Q: The target is a DUF985 domain-containing protein from Natrialba, possibly just one domain of it, and the binder is a nanobody.

Target sequence: MPDANDWIERLGLEAHPEGGYYARTYAADAVIDGAHLPDRYDDDRPTATAIYYLLEADDFSAFHRLRSDEIWHFYRGDPLTLYVLDDGLETIELGRDRFQAVVHRDTWFAAELTRDGSDHGYALVGCTVTPGFHYDDFELAGPELADEYPHYGDLIVRLTRRANAVSDD

Starting nanobody: DVQLVESGGGVVQPGGSLRLSCVASGYPFSLLAMGWYRQAPGKEREKVAHIELDSYAMYADSAKGRFTISRDESKNTVYLQMNSLRPEDTAAYYCRAGEFYTSTIYWGQGTLVTVSS

Computed backbone of the complex, before any changes:
Amino acid sequence: MPDANDWIERLGLEAHPEGGYYARTYAADAVIDGAHLPDRYDDDRPTATAIYYLLEADDFSAFHRLRSDEIWHFYRGDPLTLYVLDDGLETIELGRDRFQAVVHRDTWFAAELTRDGSDHGYALVGCTVTPGFHYDDFELAGPELADEYPHYGDLIVRLTRRANAVSDD
Amino acid sequence: DVQLVESGGGVVQPGGSLRLSCVASGYPFSLLAMGWYRQAPGKEREKVAHIELDSYAMYADSAKGRFTISRDESKNTVYLQMNSLRPEDTAAYYCRAGEFYTSTIYWGQGTLVTVSS
Repeated sequence: MPDANDWIERLGLEAHPEGGYYARTYAADAVIDGAHLPDRYDDDRPTATAIYYLLEADDFSAFHRLRSDEIWHFYRGDPLTLYVLDDGLETIELGRDRFQAVVHRDTWFAAELTRDGSDHGYALVGCTVTPGFHYDDFELAGPELADEYPHYGDLIVRLTRRANAVSDD
Repeated sequence: DVQLVESGGGVVQPGGSLRLSCVASGYPFSLLAMGWYRQAPGKEREKVAHIELDSYAMYADSAKGRFTISRDESKNTVYLQMNSLRPEDTAAYYCRAGEFYTSTIYWGQGTLVTVSS
């Protein structure tokens, strides 16, 4: 099986600031006018977008949410755990017995390789967003999200990224 | 504190072309989602074009086929190439940046484009 670097090179993946590596593979030519979208959207969106996404064992997809649903498709590698925050914490494992999951709009979620070991050191998935991805729809959580979910504070702090390493106070 | 400096505006005849530039500083450019907006006198500011971190571009209907947004990572610059300009394109054009980690929005001071014979 190819290693993570082989996939990164073969698929032209680039590092994502949420964590992991990605490449956009599809953006629909069909566009929904903002006037015909739910009120949470402020302008037009393509009907769908899709990416390859690769996550290594020493990294994570930081907690984030989108205004659109996001569908995860497991392709190869080690099992991957999705952590989904709604009323409480839901965990979804992809790669052993389940290969597809939907994270519904406006729901905080994160991902990492399943913690009980890895044979390959990565997971390769597809992610589809519908209506399609727009950065204005994306929100990356800070560690203060733990204040809203006190039972899961340690998990949330571990799976968030801090902005203090880049710039600006 | 992202700073955005636009340039390239001016007076051009209908059918002409202009290229707007916006140089970003104060934040890693690879972490900025960039866009161009415009505001004509007496009107609200409206989106013209948007470009994602991976260079995927989207356009307002009024800009499709005539305008091209692009980004140059080596120069920390986003461009708007405007072709086939019309009098209704006359506006102040503003650069917009969205900071990835905080979702903070920054605006440039604008560059004026006048399309008239």

How does the starting design sit?

A: All structures and binding effects here are computed, not measured in a laboratory. Numbering is sequential along each chain, with no antibody scheme. The nanobody's CDR1 touches the target's Pro17 and Val166, CDR2 lies against its Tyr22 to Ala27 and Phe133 to Tyr135 stretches, and CDR3 reaches from its Pro17 across to Leu140 and Ala163. Framework Lys47 forms a salt bridge with target Asp43.

Q: Binder Asp54, in CDR2, rests on target Tyr22 and forms a salt bridge with Arg24. Does Asp54→Ser help or hurt predicted binding?

A: It hurts badly, and the variant has no reliable docking arrangement. Serine is shorter and uncharged, so losing the pairing with Arg24 is the likely cause.

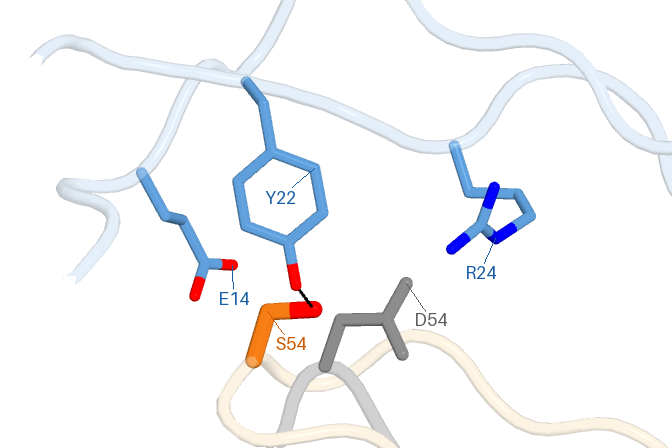
Asp54→Ser near target Glu14, Tyr22 and Arg24, with the old side chain gray, the new one orange and target residues blue. Here and below, any dashes link polar atoms that lie close in one sampled model; the text counts only contacts that most of the models share.

Q: Glu52, in CDR2, lies against target Phe133 and Tyr135 and hydrogen-bonds to the Tyr135 backbone. Imagine a variant differing only by Glu52→Thr. How would its affinity compare?

A: Predicted affinity is far lower, with no dependable placement on the target. Threonine probably cannot reach the backbone that glutamate's carboxylate holds.

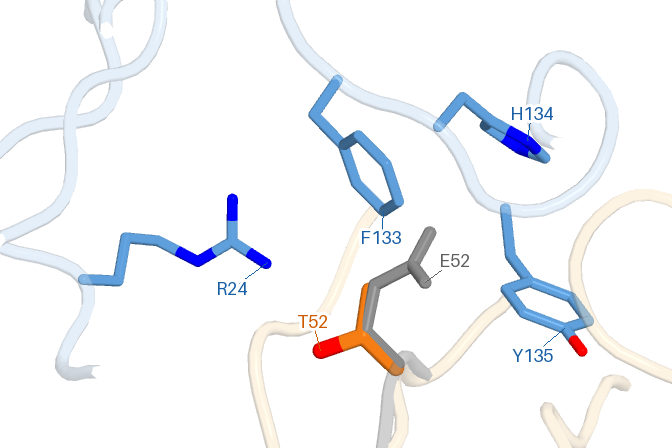
Glu52→Thr, overlaid on the earlier design's pose, near target Arg24, Phe133, His134 and Tyr135.

Q: Tyr56, also in CDR2, sits against target Arg24 and Ala27. Is Tyr56→Leu an improvement or a regression?

A: A large predicted regression, leaving the binding geometry uncertain. A broad aromatic face suits arginine's flat, charged group, and leucine probably cannot substitute for it.

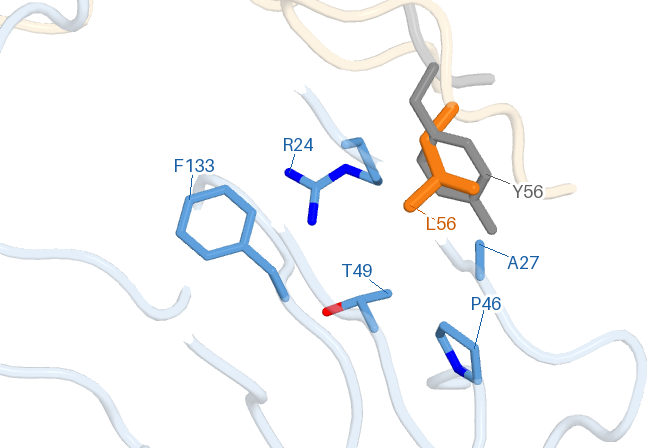
Tyr56→Leu near target Arg24, Ala27, Pro46, Thr49 and Phe133.

Q: Back to Glu52 and its hold on target Phe133 and Tyr135. Statement: Glu52→Lys would impair recognition. True?

A: True; predicted recognition suffers severely, and no convincing complex emerges. Lysine has length but cannot accept a hydrogen bond, and it brings positive charge near target Arg24. Together with threonine, this suggests the site needs both reach and an acidic tip.

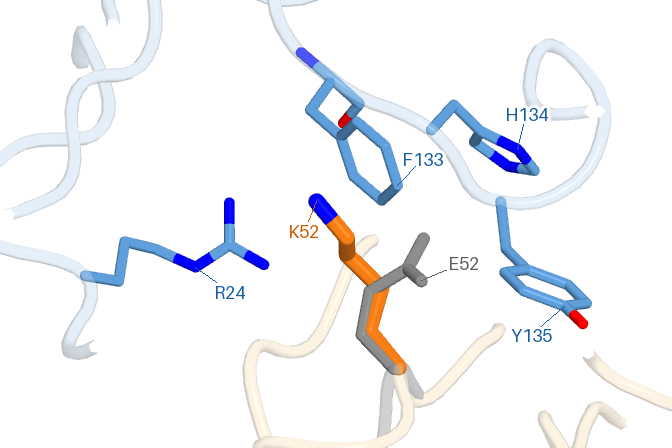
Glu52→Lys, overlaid on the earlier design's pose, near target Arg24, Phe133, His134 and Tyr135.

Q: Thr102, in CDR3, makes no lasting contact with the target. Will binding be less tight after Thr102→Gln?

A: No, about equally tight in the prediction. Glutamine finds no steady partner either, so this polar swap seems to leave the interface alone. The starting design remains the running best.

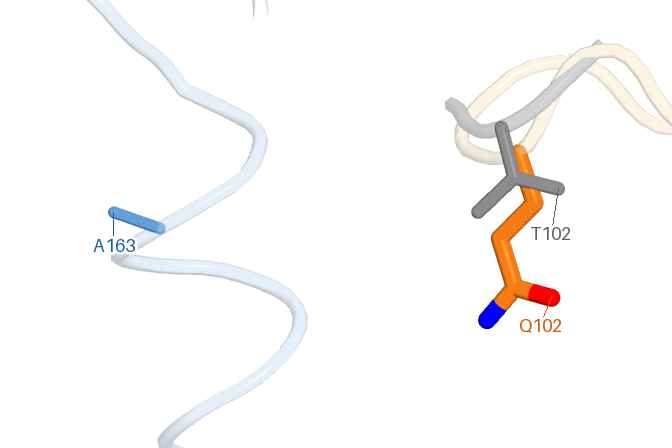
Thr102→Gln near target Ala163.

Q: Next door, Ser103 only grazes target Phe138 and Glu139. Does Ser103→Phe help or hurt?

A: It greatly hurts predicted binding, and the nanobody cannot be placed with confidence. Serine's faint contacts do not explain that, though a large, rigid ring may not fit here.

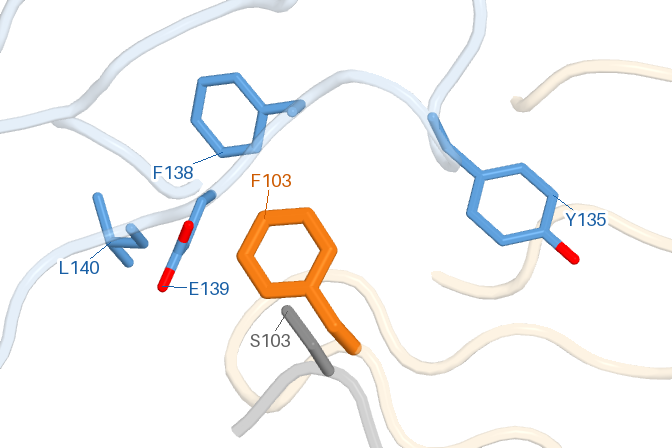
Ser103→Phe near target Tyr135, Phe138, Glu139 and Leu140.

Q: Suppose that same lightly engaged serine undergoes Ser103→Arg instead. How would affinity compare with the running best?

A: Predicted affinity is roughly unchanged. The arginine lies along target Glu139 and forms a salt bridge with it, but also approaches the target's positive Arg65 and Arg67. Elsewhere, binder Lys47 loses its hydrogen bond to target His134, and binder Phe100 leaves target Glu18. Gains and costs plausibly cancel, and the replacement is not kept.

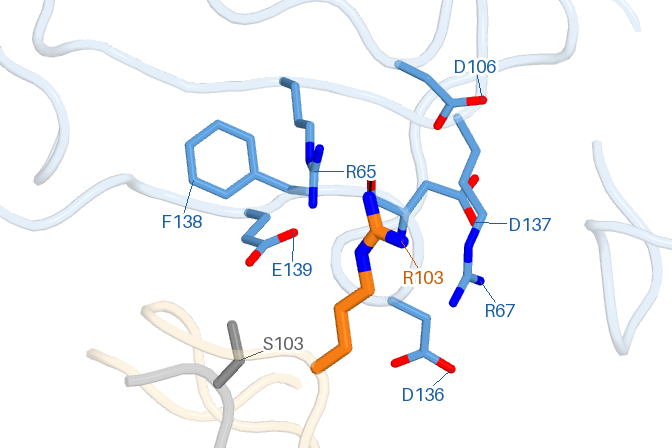
Ser103→Arg near target Arg65, Arg67, Asp106, Asp136, Asp137, Phe138 and Glu139.

Q: Glu99, in CDR3, just brushes target Tyr135. Is Glu99→Ser an improvement or a regression?

A: Neither; it is predicted to perform on par. Serine makes no stable contact, and binder Phe100 slips away from target Glu18. The glutamate apparently contributes little, but it stays in the running best.

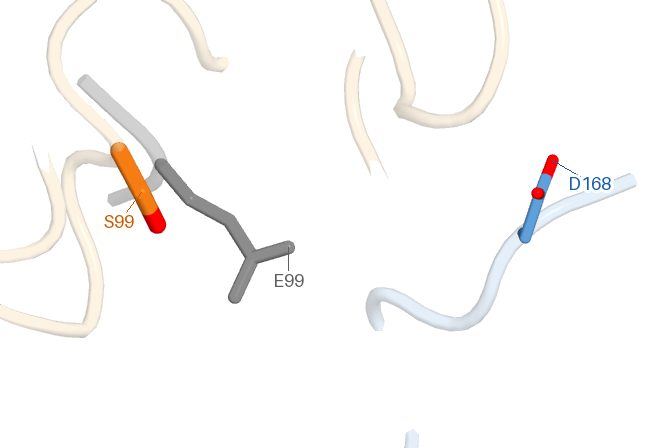
Glu99→Ser near target Asp168.

Q: Pro28, in CDR1, rests on target Val166. Statement: Pro28→Ile would impair recognition. True?

A: Not true; predicted recognition stays steady. Isoleucine only skims target Ala165 and Val166, while binder Tyr27 gains contact with Ala165. This edge of the interface seems able to trade one modest contact for another. Proline stays.

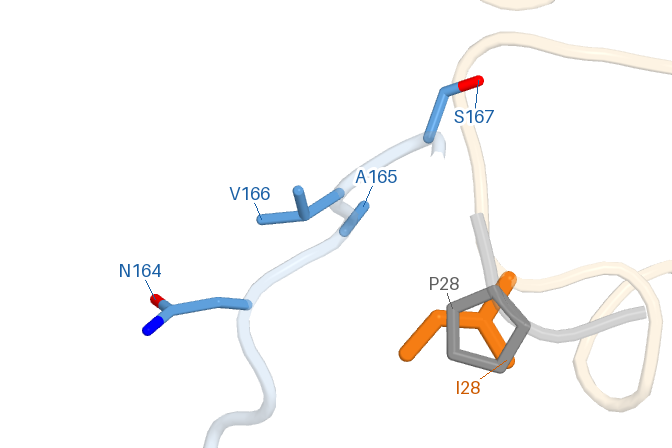
Pro28→Ile near target Asn164, Ala165, Val166 and Ser167.

Q: Return to Tyr56, against target Arg24 and Ala27. Will the target be bound less tightly after Tyr56→His?

A: Yes, far less tightly by prediction, with no trustworthy pose. Histidine is aromatic, but smaller and more polar. Since leucine also fares poorly, the site probably depends on tyrosine's larger ring or its hydroxyl.

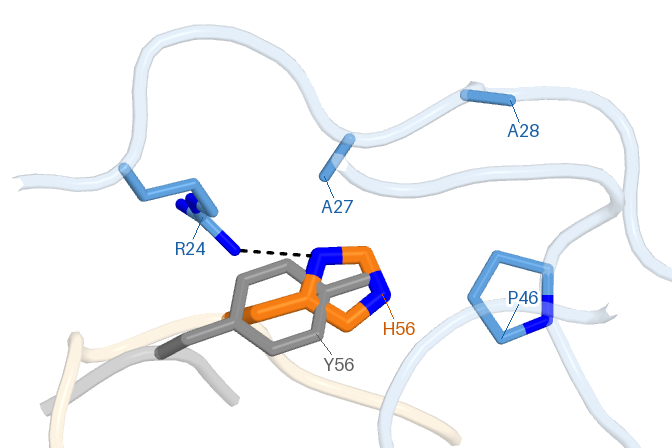
Tyr56→His near target Arg24, Ala27, Ala28 and Pro46.

Q: Tyr101, in CDR3, nestles against target Leu140, Ala163 and Val166. Does Tyr101→Trp help or hurt?

A: It hurts predicted binding. Tryptophan keeps target Leu140 and Ala163 and reaches Pro17 and Arg161, but gives up Val166. The bigger ring may sit less comfortably, although the contacts alone do not establish why.

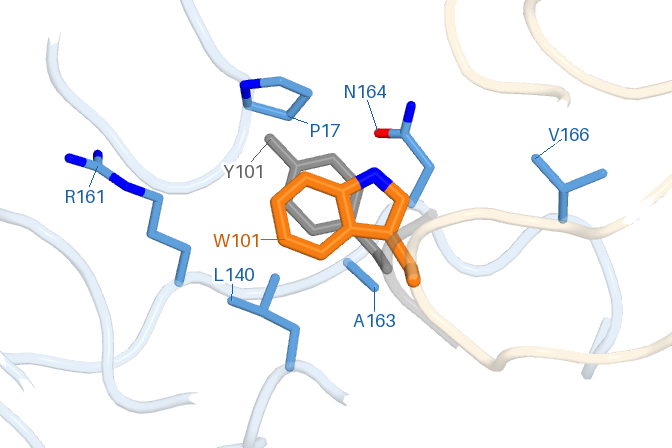
Tyr101→Trp near target Pro17, Leu140, Arg161, Ala163, Asn164 and Val166.

Q: Phe100, in CDR3, touches target His16, Pro17, Glu18, Tyr135, Phe138 and Leu140, and its backbone hydrogen-bonds to Tyr135. Imagine changing only Phe100→Leu. How would affinity compare?

A: Predicted affinity is higher, and this becomes the running best. Leucine lets go of target His16 and Glu18 but keeps the hydrophobic Pro17, Tyr135, Phe138 and Leu140. The backbone hydrogen bond now goes to the main chain of Leu140. Binder Glu52 also gains a salt bridge with target Arg24, and binder Tyr101 meets target Ala141. The smaller side chain probably lets the nanobody settle more snugly.

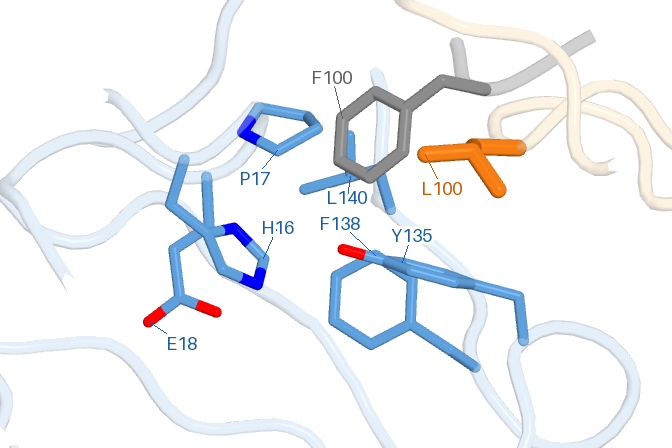
Phe100→Leu near target His16, Pro17, Glu18, Tyr135, Phe138 and Leu140.

Q: Met58, in CDR2, leans on target His134. With Leu100 in place, is Met58→Val an improvement or a regression?

A: A large predicted regression, with no well-defined complex. Methionine is long and flexible enough to drape over a histidine ring, whereas short, branched valine probably falls short.

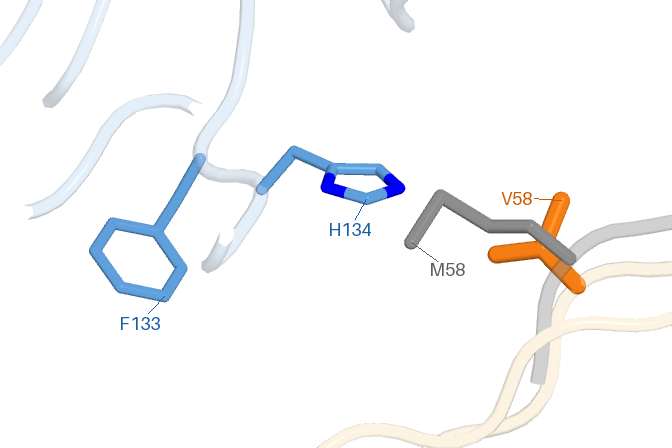
Met58→Val near target Phe133 and His134.

Q: Leu53, in CDR2, now contacts target Pro17 and Tyr135. Statement: Leu53→Phe would impair recognition. True?

A: True; predicted recognition falls sharply, and the docking becomes unreliable. Both side chains are hydrophobic, so shape is the likely problem: the ring may crowd a space that leucine fills.

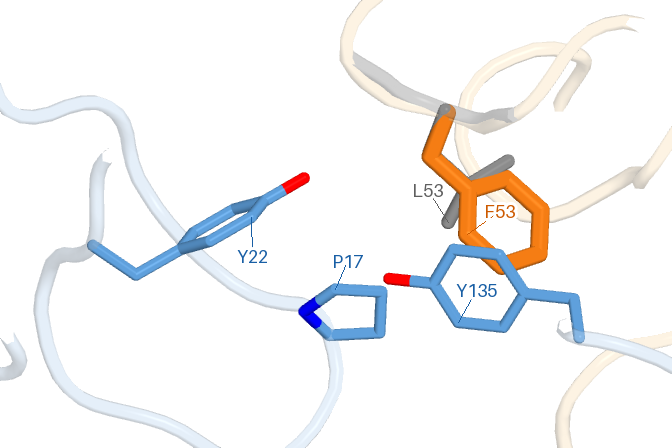
Leu53→Phe, overlaid on the earlier design's pose, near target Pro17, Tyr22 and Tyr135.

Q: In the running best, CDR3's Glu99 has no persistent target contact. Will binding be less tight after Glu99→Thr?

A: No, it is predicted to be tighter, and Thr99 joins Leu100 in the running best. Threonine has no persistent contact either, so contacts do not explain the gain. Serine also removed the charge, without benefit, although that was before Leu100. Threonine's branched shape may favor a useful loop conformation, but that is conjecture.

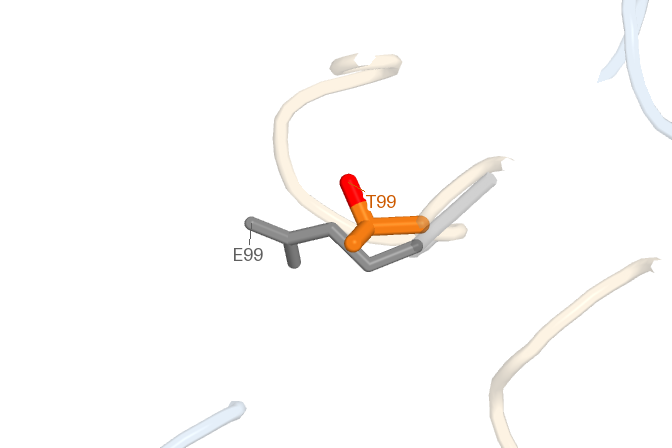
Glu99→Thr, with no target residue close enough to be drawn.

Q: Gly98, in CDR3, does not steadily touch the target. Does Gly98→Arg help or hurt?

A: It helps predicted binding and is carried forward with Thr99 and Leu100. Arginine lies against target Asp136 and hydrogen-bonds to the backbone of Tyr135, Asp136 and Phe138. Its long side chain ends in a group rich in hydrogen-bond donors, which likely satisfies carbonyl oxygens that glycine leaves unused.

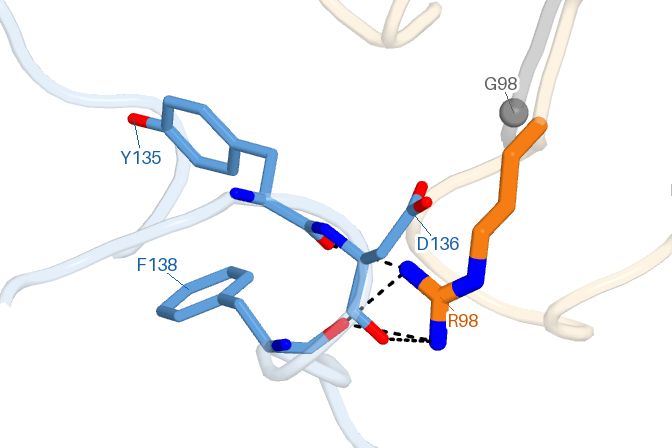
Gly98→Arg near target Tyr135, Asp136 and Phe138.

Q: Ser103 now makes only glancing contact with target Glu139. Picture the running best with just Ser103→Ile. How would affinity compare?

A: Predicted affinity is comparable, so serine stays. Isoleucine settles against target Glu139, while binder Pro28 loses contact with target Ala165. With arginine also tolerated, the earlier trouble with phenylalanine looks more like ring shape than a ban on larger or hydrophobic residues.

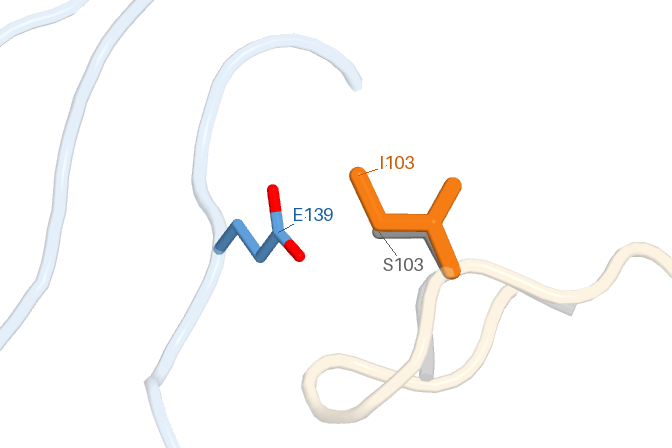
Ser103→Ile near target Glu139.

Q: Tyr27, in CDR1, currently rests on target Ala163. Is Tyr27→Glu an improvement or a regression?

A: Neither; the prediction puts it on par, and it is not adopted. Glutamate holds no steady contact, suggesting that tyrosine's touch on Ala163 adds little.

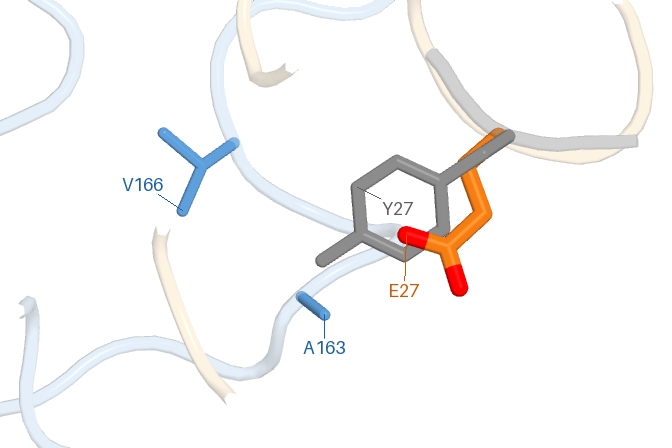
Tyr27→Glu near target Ala163 and Val166.

Q: Which design is best overall?

A: The one carrying Gly98→Arg, Glu99→Thr and Phe100→Leu, all in CDR3. It is predicted to bind far better than the start, with a confidently modelled interface.

Final nanobody: DVQLVESGGGVVQPGGSLRLSCVASGYPFSLLAMGWYRQAPGKEREKVAHIELDSYAMYADSAKGRFTISRDESKNTVYLQMNSLRPEDTAAYYCRARTLYTSTIYWGQGTLVTVSS

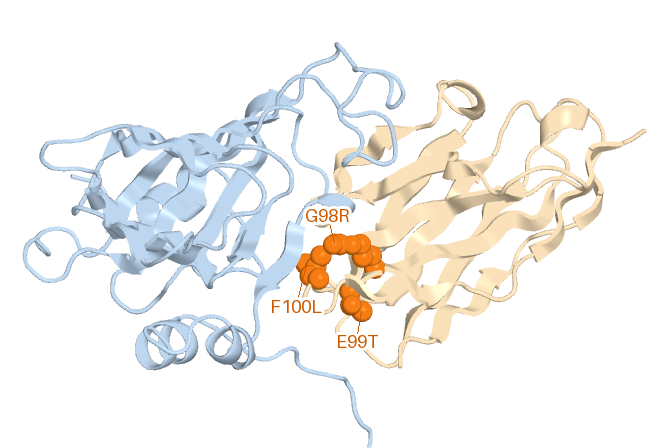
The whole final complex, with the target pale blue, the binder pale orange and side chains that differ from the start as orange spheres.

Q: What does this target want from a binder?

A: The predictions favor keeping CDR2 as it is. That means acidic Glu52 and Asp54 beside target Arg24, with Glu52 also reaching the Tyr135 backbone. It also means leucine at 53 against target Pro17 and Tyr135, tyrosine at 56 over Arg24 and Ala27, and a long methionine at 58 on His134.

In CDR3, they favor arginine at 98 to engage the target backbone around Asp136, and threonine at 99 for reasons that remain unclear. They prefer leucine to phenylalanine at 100, in the hydrophobic patch of target Pro17, Tyr135, Phe138 and Leu140, and tyrosine at 101 against Leu140 and Ala163. Binder Lys47 and Arg96 keep salt bridges with target Asp43 and Asp136, though neither is tested by replacement.

Binder positions 27, 28 and 102 tolerate the replacements tried, as does 103 with arginine or isoleucine, without predicted gain. The predictions argue against removing CDR2's acids, shrinking the side chains at 56 or 58, and placing phenylalanine at 53 or 103 or tryptophan at 101.